The starting design is an 88-residue minibinder that lies against a phage head-tail connector protein from Eubacteriales, with its small β-sheet facing the target's loops.

Target sequence: MDNLERLKLRTNEPDEAILEDCLESAKAAIMARRYPFQEWPEELESRYLDLQFRVALAIYNKQGGEFETAHTENGVSRSYGSEGIPQELLLEITPMGKVTN

Starting binder sequence: SQEERNEARLAELKMLEAMILKKLEEVFGKENVKVRAMLDMIPLEVNGEVYIIDKQNVEDVRKDLSKKLSKKQMKALEELFEVAKTLQ

Predicted complex (target, then binder):
Amino acid sequence: MDNLERLKLRTNEPDEAILEDCLESAKAAIMARRYPFQEWPEELESRYLDLQFRVALAIYNKQGGEFETAHTENGVSRSYGSEGIPQELLLEITPMGKVTN
Amino acid sequence: SQEERNEARLAELKMLEAMILKKLEEVFGKENVKVRAMLDMIPLEVNGEVYIIDKQNVEDVRKDLSKKLSKKQMKALEELFEVAKTLQ
Repeated sequence: MDNLERLKLRTNEPDEAILEDCLESAKAAIMARRYPFQEWPEELESRYLDLQFRVALAIYNKQGGEFETAHTENGVSRSYGSEGIPQELLLEITPMGKVTN
Repeated sequence: SQEERNEARLAELKMLEAMILKKLEEVFGKENVKVRAMLDMIPLEVNGEVYIIDKQNVEDVRKDLSKKLSKKQMKALEELFEVAKTLQ
């Protein structure tokens, strides 16, 4: 089951474009941490695909909470900079480079 | 909330990174050093080699770099190592 399908099952969101945007935002957040100084590959490594779903769901749920209690915003995700993503999800990402331990 | 504290800490780390990086560039050359501080780690690139510095490995990284870098270069990295000791 691909990540868009997983998100559709876990959310009440009828707009696939919103879910796709959450997935792209999650991908960018993972890439930024995985490749701090390297060029980003076109595709996310397969071992991070499940994490992408979990990060995208977290992004979506935060937007939903903010939408219900705050001003209306369009469906564009504000994931740039990785703010608001639970730290425990980011800790699953091993940055590329030398780790002495 | 923890999220708000993390956002404030990250902003602080980015300010420290900018100040430290300016000093590092004077010692290493602008194209020979890069830093990307995060809440729990500081990726450092020196002379094309990437070191992922965290709270647990600071002294191991210091030891490894001391075999490769001059005394002046190591002195310039001291502030970065001190910041790394305060990471989450």

The binder's third strand pairs with the target's C-terminal tail, where binder V50 and I52 form backbone hydrogen bonds with target K98. Its first two strands cover target P36 and F37, and the loop between them meets target R33, Q87 and L91. Its second helix lies beside the end of the tail.

All structures and binding effects here are calculated, and only experiments could confirm them. Each variant is built on and compared with the template, the best design so far, and its mutations are carried forward only if it becomes the new template. Mutations always refer to the binder, and target residues are marked as such.

## Variant 1

What does A8E+R36M+P43A+D60N do to the starting design? It is predicted to stabilize the complex and becomes the template. M36 and A43 touch target P36 and F37 as their predecessors did, and position 8 stays out of contact. In helix 2, N60 still meets target T100 and adds a hydrogen bond to the backbone of target N101. An amide can donate hydrogen bonds where a carboxylate cannot, which may help offset D40 losing its bond to target Q87.

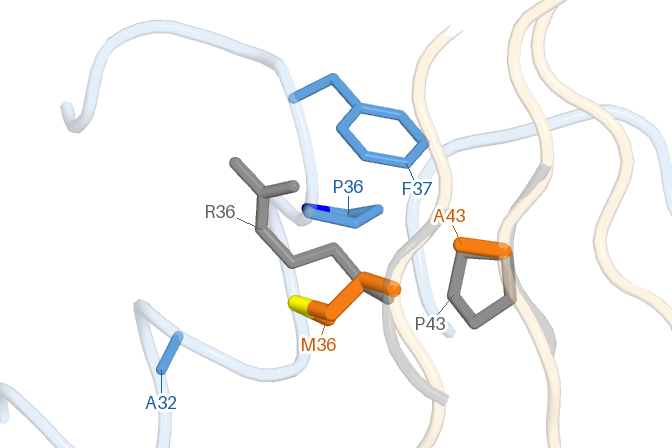
R36M and P43A beside target A32, P36 and F37, with old side chains gray, new ones orange and target residues blue. Here and below, any dashes link polar atoms that lie close in one sampled model; the text counts only contacts that most of the models share.

## Variant 2

How does the binder take to K34L+M36F+I52F+N57Q? The modelled interface deteriorates sharply, and the binder cannot be placed with confidence. In the template, K34 and M36 touch target F37, N57 bonds to the backbone of target T100, and I52 nestles along target P95 to V99. A phenyl ring at 52 might crowd the paired strands, though any of the mutations could be responsible.

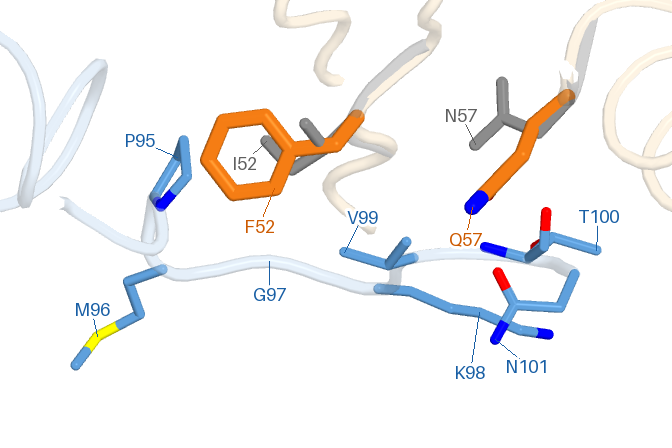
I52F and N57Q, overlaid on the template's pose, with target P95 to N101.

## Variant 3

What comes of M38Y+E45Y? The pair is expected to enhance affinity, and both are kept in a new template. The loop residue Y38 lies against target R33, as methionine did, while Y45 in strand 2 takes over glutamate's contact with target F37. Aromatic rings are plausible partners for both arginine and phenylalanine. D40 also regains its hydrogen bond to target Q87, although N57 loses its bond to target T100 and M36 and V50 each give up some contact.

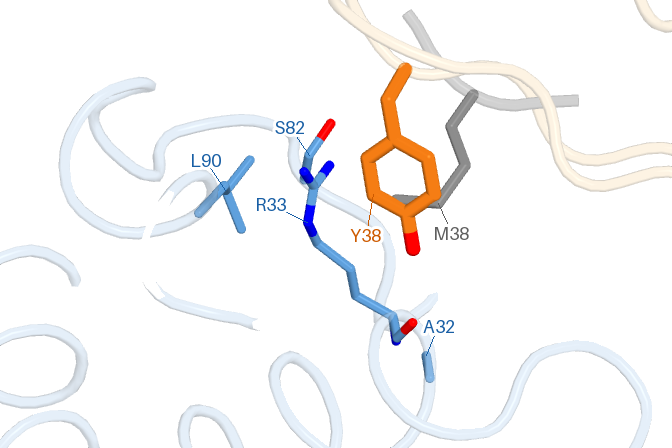
M38Y near target A32, R33, S82 and L90.

## Variant 4

Where does V35Y+L39H+L44F+N57V lead? It is predicted to destabilize the complex severely, leaving no reliable pose. V35, L44 and N57 only graze the target in the template, whereas L39 rests on target Q87. Larger rings at strand positions 35 and 44 could disturb the binder's own fold, or the loop may need its leucine.

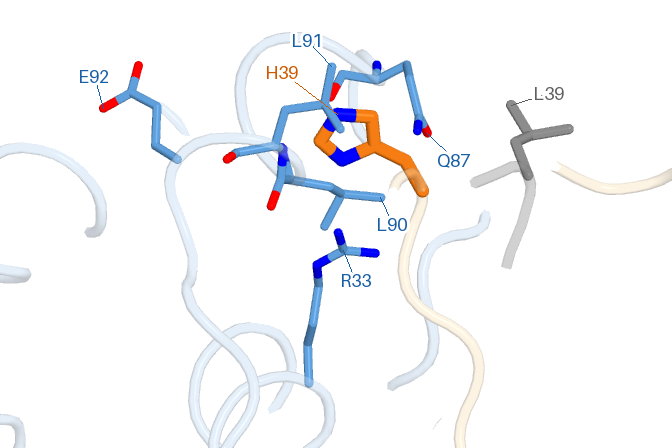
L39H, overlaid on the template's pose, near target R33, Q87 and L91.

## Variant 5

And K34Y+L39G+M41I+V61A? Expected affinity drops steeply, with no dependable placement of the binder. Glycine removes the side chain that met target Q87 and makes the loop more flexible. Branched isoleucine may also fit less well than methionine against target R33 and P95. The effects of altering K34, beside target F37, and the peripheral V61 cannot be separated from these.

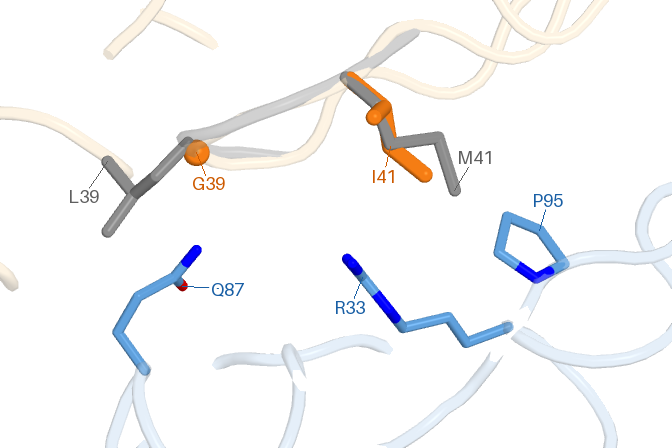
M41I and L39G, overlaid on the template's pose, with target R33, Q87 and P95.

## Variant 6

What happens with Y38W+L39R+D40I+E49D? The modelled interface deteriorates so far that no pose can be trusted. D40 had formed a salt bridge with target R33 and a hydrogen bond with target Q87, and an isoleucine side chain can do neither. Arginine at 39 adds positive charge near target R33, and tryptophan adds bulk, so the loop probably loses its match to this patch. E49 had only brushed target K98.

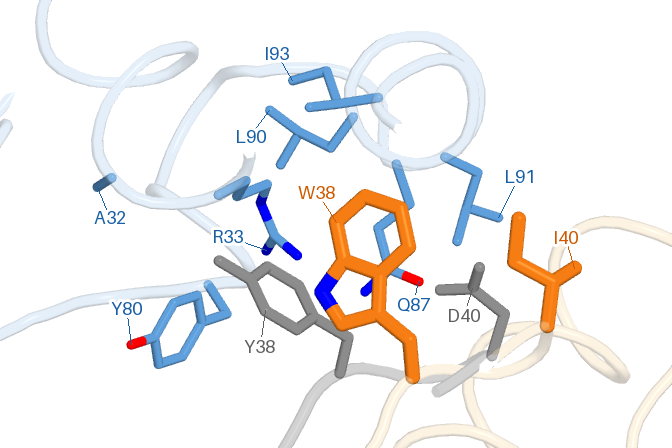
Y38W and D40I among target A32, R33, Q87, L90 and L91.

## Variant 7

How does K34A+K68E fare? It is predicted to destabilize the complex strongly. K68 had placed a positive charge near target K98, but E68 forms no lasting contact in its place. A34 still touches target F37, I52 loses target M96, and N57 and D64 gain hydrogen bonds to target T100. These contacts do not explain so large a setback.

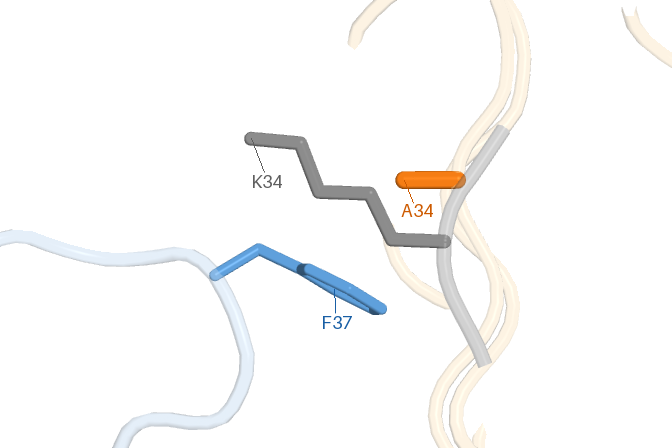
K34A beside target F37.

## Variant 8

What follows from N6D+Y45F+V50L+V61R? A large reduction in affinity is expected, and the binder shifts. F45 and L50 keep target F37 and touch new parts of the tail, but position 50 loses its backbone hydrogen bond to target K98. L39, D40 and M41 slip off target Q87, L91 and P95, respectively, while D6 and R61 find no partner. The new hydrophobic contacts apparently cannot make up for the disturbed strand pairing and loop.

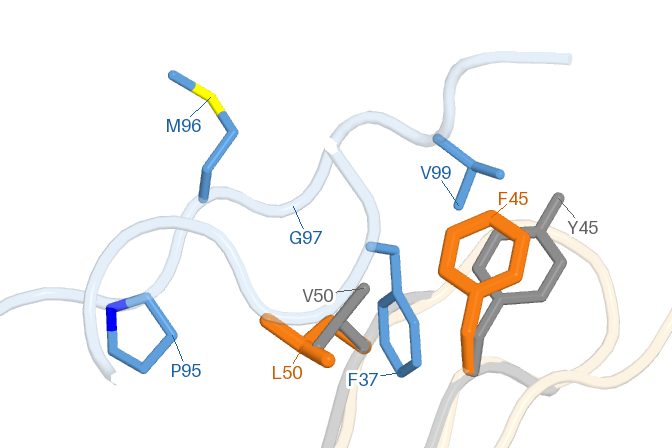
V50L and Y45F with target F37, P95, G97 and V99, the template overlaid on the new pose.

## Variant 9

What is the effect of M36Y+Y38M+N60D+T86S? The modelled interface deteriorates markedly. Y36 reaches target P36 as well as F37, M38 still meets target R33, and position 86 remains away from the interface. The clearest loss is at D60, which gives up target N101 and only skims target T100. This fits the idea that the amide is useful, although the aromatic ring at 38 disappears in the same step.

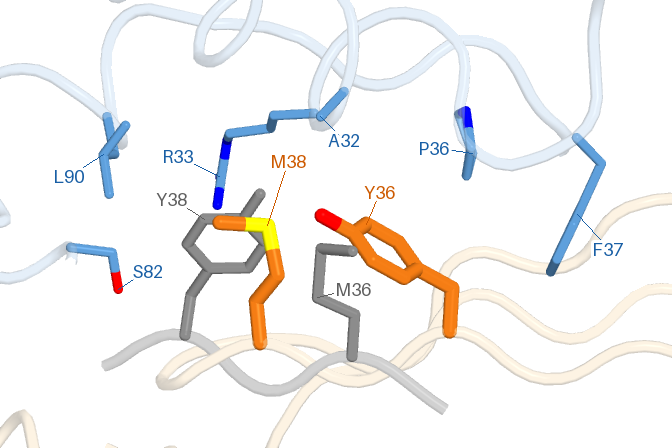
M36Y and Y38M near target R33, P36, F37 and S82.

## Variant 10

What does E7Q+K34N+Y38A+L39I bring? It is expected to reduce affinity substantially. N34 keeps target F37, and position 7 has no stable contact before or after. In the loop, however, A38 no longer reaches target R33, I39 leaves target Q87, and D40 loses its hydrogen bond there. I52 also loses target M96 and G97. The loop seems to depend on side-chain reach and shape as well as hydrophobicity.

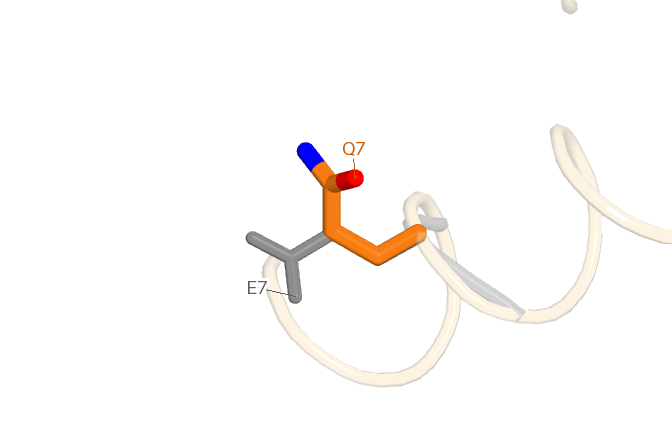
E7Q, with the template overlaid on the new pose and no target residue near enough to be drawn.

## Variant 11

How does the complex respond to R5K+V35I+Y51L+D64E? The modelled interface improves, making this the template. L51 rests against target K98 as tyrosine did, I35 stays marginal, and position 5 stays out of contact. E64 trades aspartate's salt bridge with target K98 for contact with target T100, and V50 leaves target F37. These changes alone do not explain the gain. The new template also shows salt bridges from E7 to target K62 and from E49 to target K98, which may contribute.

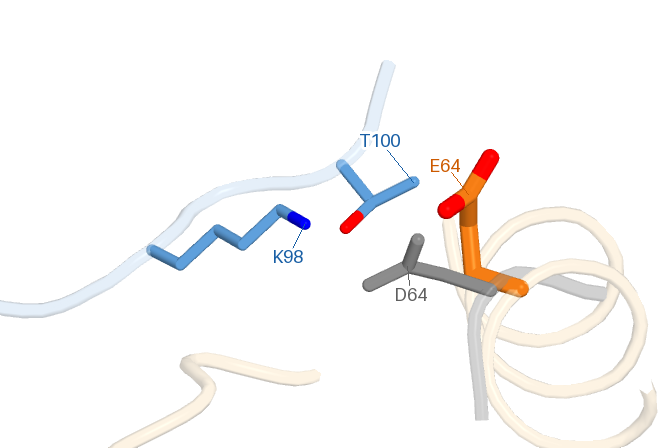
D64E beside target K98 and T100.

## Variant 12

What about M36R+Y45S? This pair is predicted to destabilize the complex. Both new side chains still touch target F37, and R36 adds target P36, but serine offers much less surface than tyrosine. Despite a few gains elsewhere, Y38 loses its hydrogen bond to the backbone of target R33 and its contact with target S82, and D40 loses its bond to target Q87. Changes in the sheet thus appear to affect how the loop sits.

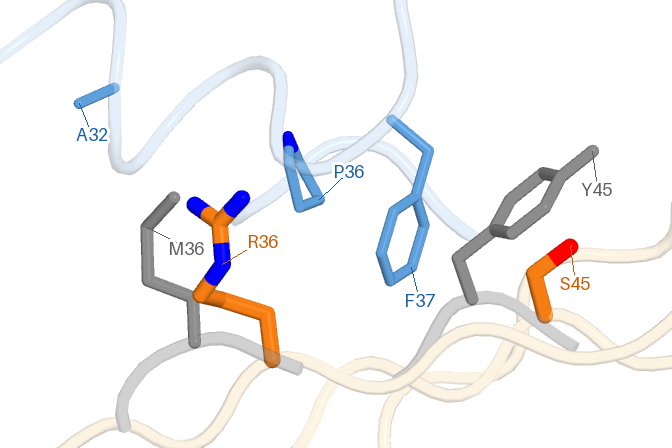
M36R and Y45S near target A32, P36 and F37.

## Variant 13

How does A43P+Y45F+V50E+N60M turn out? Predicted affinity falls considerably. P43 and F45 both touch target F37, and M60 still lies along target T100 and N101. E50 gains a hydrogen bond to target Q38, but the backbone bond from this position to target K98 is gone. Y38 loses its bond to target R33, and E64 leaves target T100. As with leucine at 50, weakened strand pairing is a plausible cause.

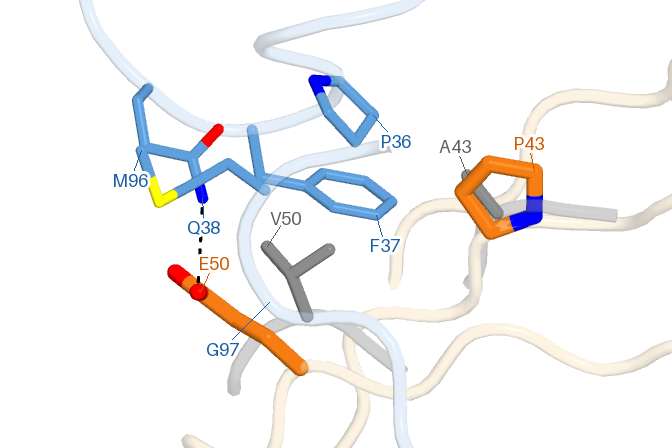
V50E and A43P among target P36, F37, Q38 and G97.

## Variant 14

What results from E7F+K34L+L51R+Q88E? It is predicted to destabilize the complex greatly, and the binder's position becomes uncertain. Phenylalanine cannot maintain E7's salt bridge with target K62, and arginine at 51 puts a positive charge where leucine lay against target K98. Both could be costly, as could replacing K34 beside target F37. Binder Q88 had hardly any contact to lose.

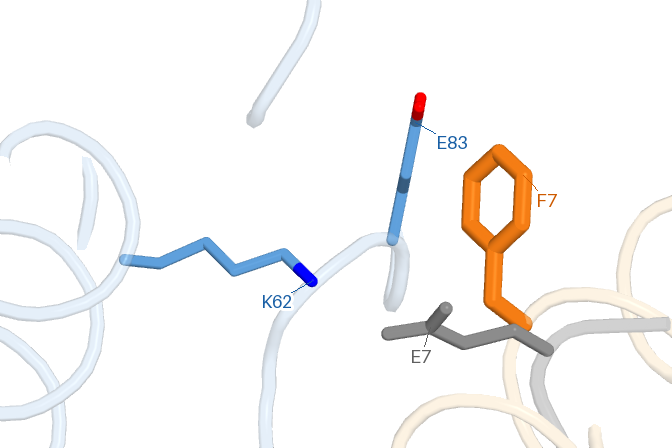
E7F, overlaid on the template's pose, near target K62 and E83.

## Variant 15

How do the mutations E3L+E7I+L44I+L51I play out? The modelled interface deteriorates badly. In helix 1, I7 gives up the salt bridge with target K62, and L3 makes only glancing contact with target K62 and G84. Position 44 stays marginal, while I51 largely withdraws from target K98. Y38 moves its hydrogen bond from target R33 to A32 and leaves target S82. Hydrophobic side chains seem a poor substitute for an acid facing the target's lysine.

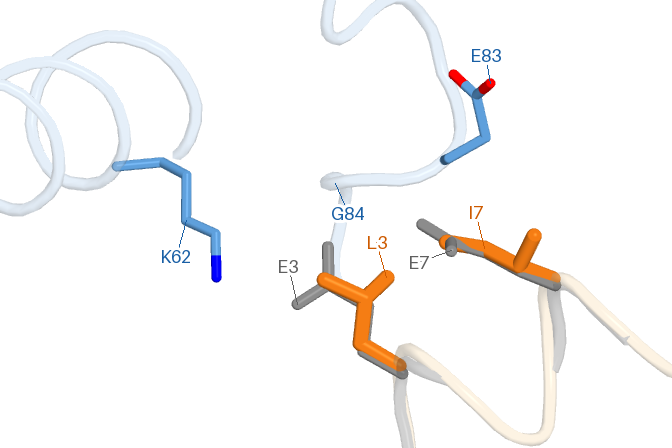
E3L and E7I near target K62, E83 and G84, the template overlaid on the new pose.

## Variant 16

What does E7H+D40S+L51I+E64R do? It is expected to reduce affinity drastically, and no convincing pose emerges. The acids that paired with target K62 and R33 both vanish, and arginine replaces the glutamate beside target T100. The leucine against target K98 changes too. Since this face of the target carries several positive charges, the loss of acids is a likely contributor.

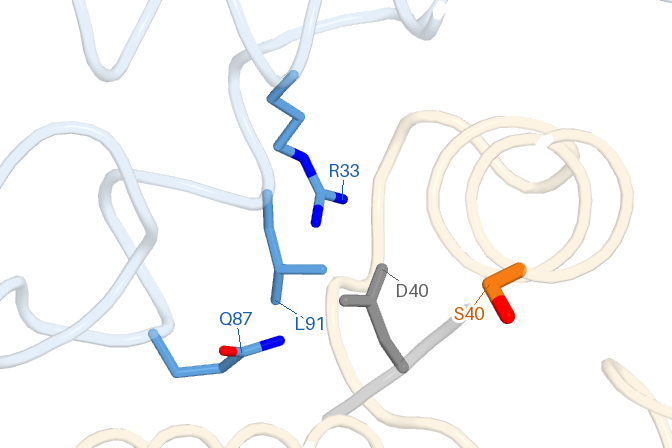
D40S, overlaid on the template's pose, with target R33, Q87 and L91.

## Variant 17

Where does M36P+V50T+Q56K+N60D leave the design? The modelled interface deteriorates heavily, with no settled binding position. Proline lacks a backbone NH and may disrupt strand 1, where M36 met target F37. Threonine makes position 50 more polar beside target P36, and D60 removes the amide near target N101. Q56 had no regular contact, and no single cause can be picked out.

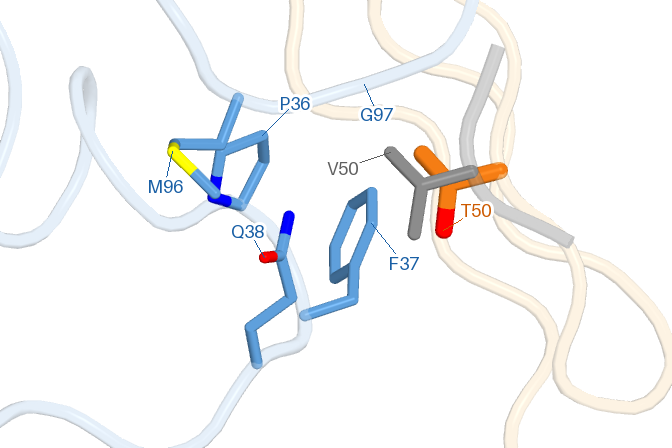
V50T, overlaid on the template's pose, near target P36, F37, Q38 and G97.

## Variant 18

What is the outcome of E7S+I35N+D40L+E49L? A major destabilization of the complex is predicted, and the pose is unresolved. The mutations remove the acids that formed salt bridges with target K62, R33 and K98, which probably costs the binder much of its charge complementarity. I35 had little to do with the target, but a polar asparagine there could weaken the binder's own sheet.

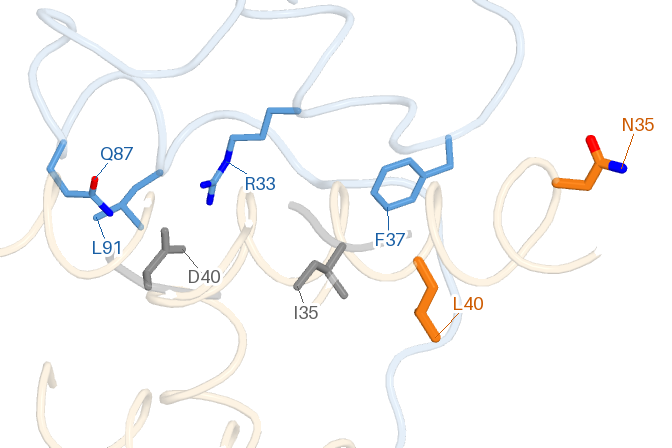
D40L and I35N, overlaid on the template's pose, with target R33, F37, Q87 and L91.

## Variant 19

How does the binder fare with L39E+L51M+N57M+E64D? Affinity is expected to fall a long way, and the binder adopts a different pose. E39 loses target Q87, D64 loses target T100, and M51 leaves target K98 for a faint contact with target P95. M57 meets target L91, whereas asparagine had skirted the end of the tail. The new hydrophobic contact probably reflects the displaced binder and does not compensate for the losses.

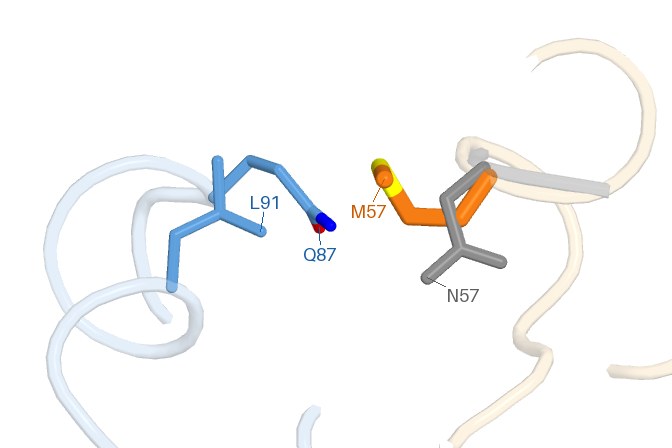
N57M near target Q87 and L91, the template overlaid on the new pose.

## The resulting design

The best design is variant 11, which carries R5K+A8E+V35I+R36M+M38Y+P43A+E45Y+Y51L+D60N+D64E. Its modelled interface is confidently placed and greatly improved over the start.

Final binder sequence: SQEEKNEERLAELKMLEAMILKKLEEVFGKENVKIMAYLDMIALYVNGEVLIIDKQNVENVRKELSKKLSKKQMKALEELFEVAKTLQ

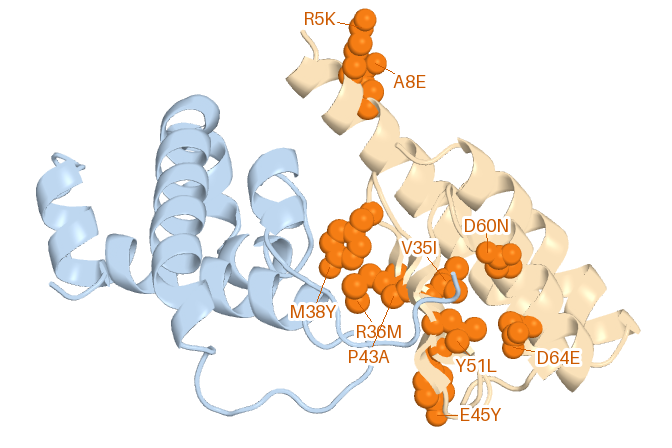
The whole final complex, with the target pale blue, the binder pale orange and side chains that differ from the start shown as orange spheres.

## What the target wants

Because the mutations come in groups, the preference at any one position is an inference. The predictions favor a binder strand paired with the backbone of target K98, with valine at 50, leucine at 51 and isoleucine at 52. Beside it, neutral N60 and acidic E64 meet the target's last residues.

They also favor a loop fitted to target R33 and Q87, with tyrosine at 38, leucine at 39, aspartate at 40 and methionine at 41. Over target P36 and F37, the preferred surface combines K34, M36, a small A43 and an aromatic Y45. Acids at 7 and 49 complement target K62 and K98.

The predictions argue against removing the acids at 7 and 40, replacing K34, L39 or V50, or adding positive charge near target R33 and K98. Extra hydrophobic contact appears to be of little value when it comes at the expense of the strand pairing or the fit of the loop.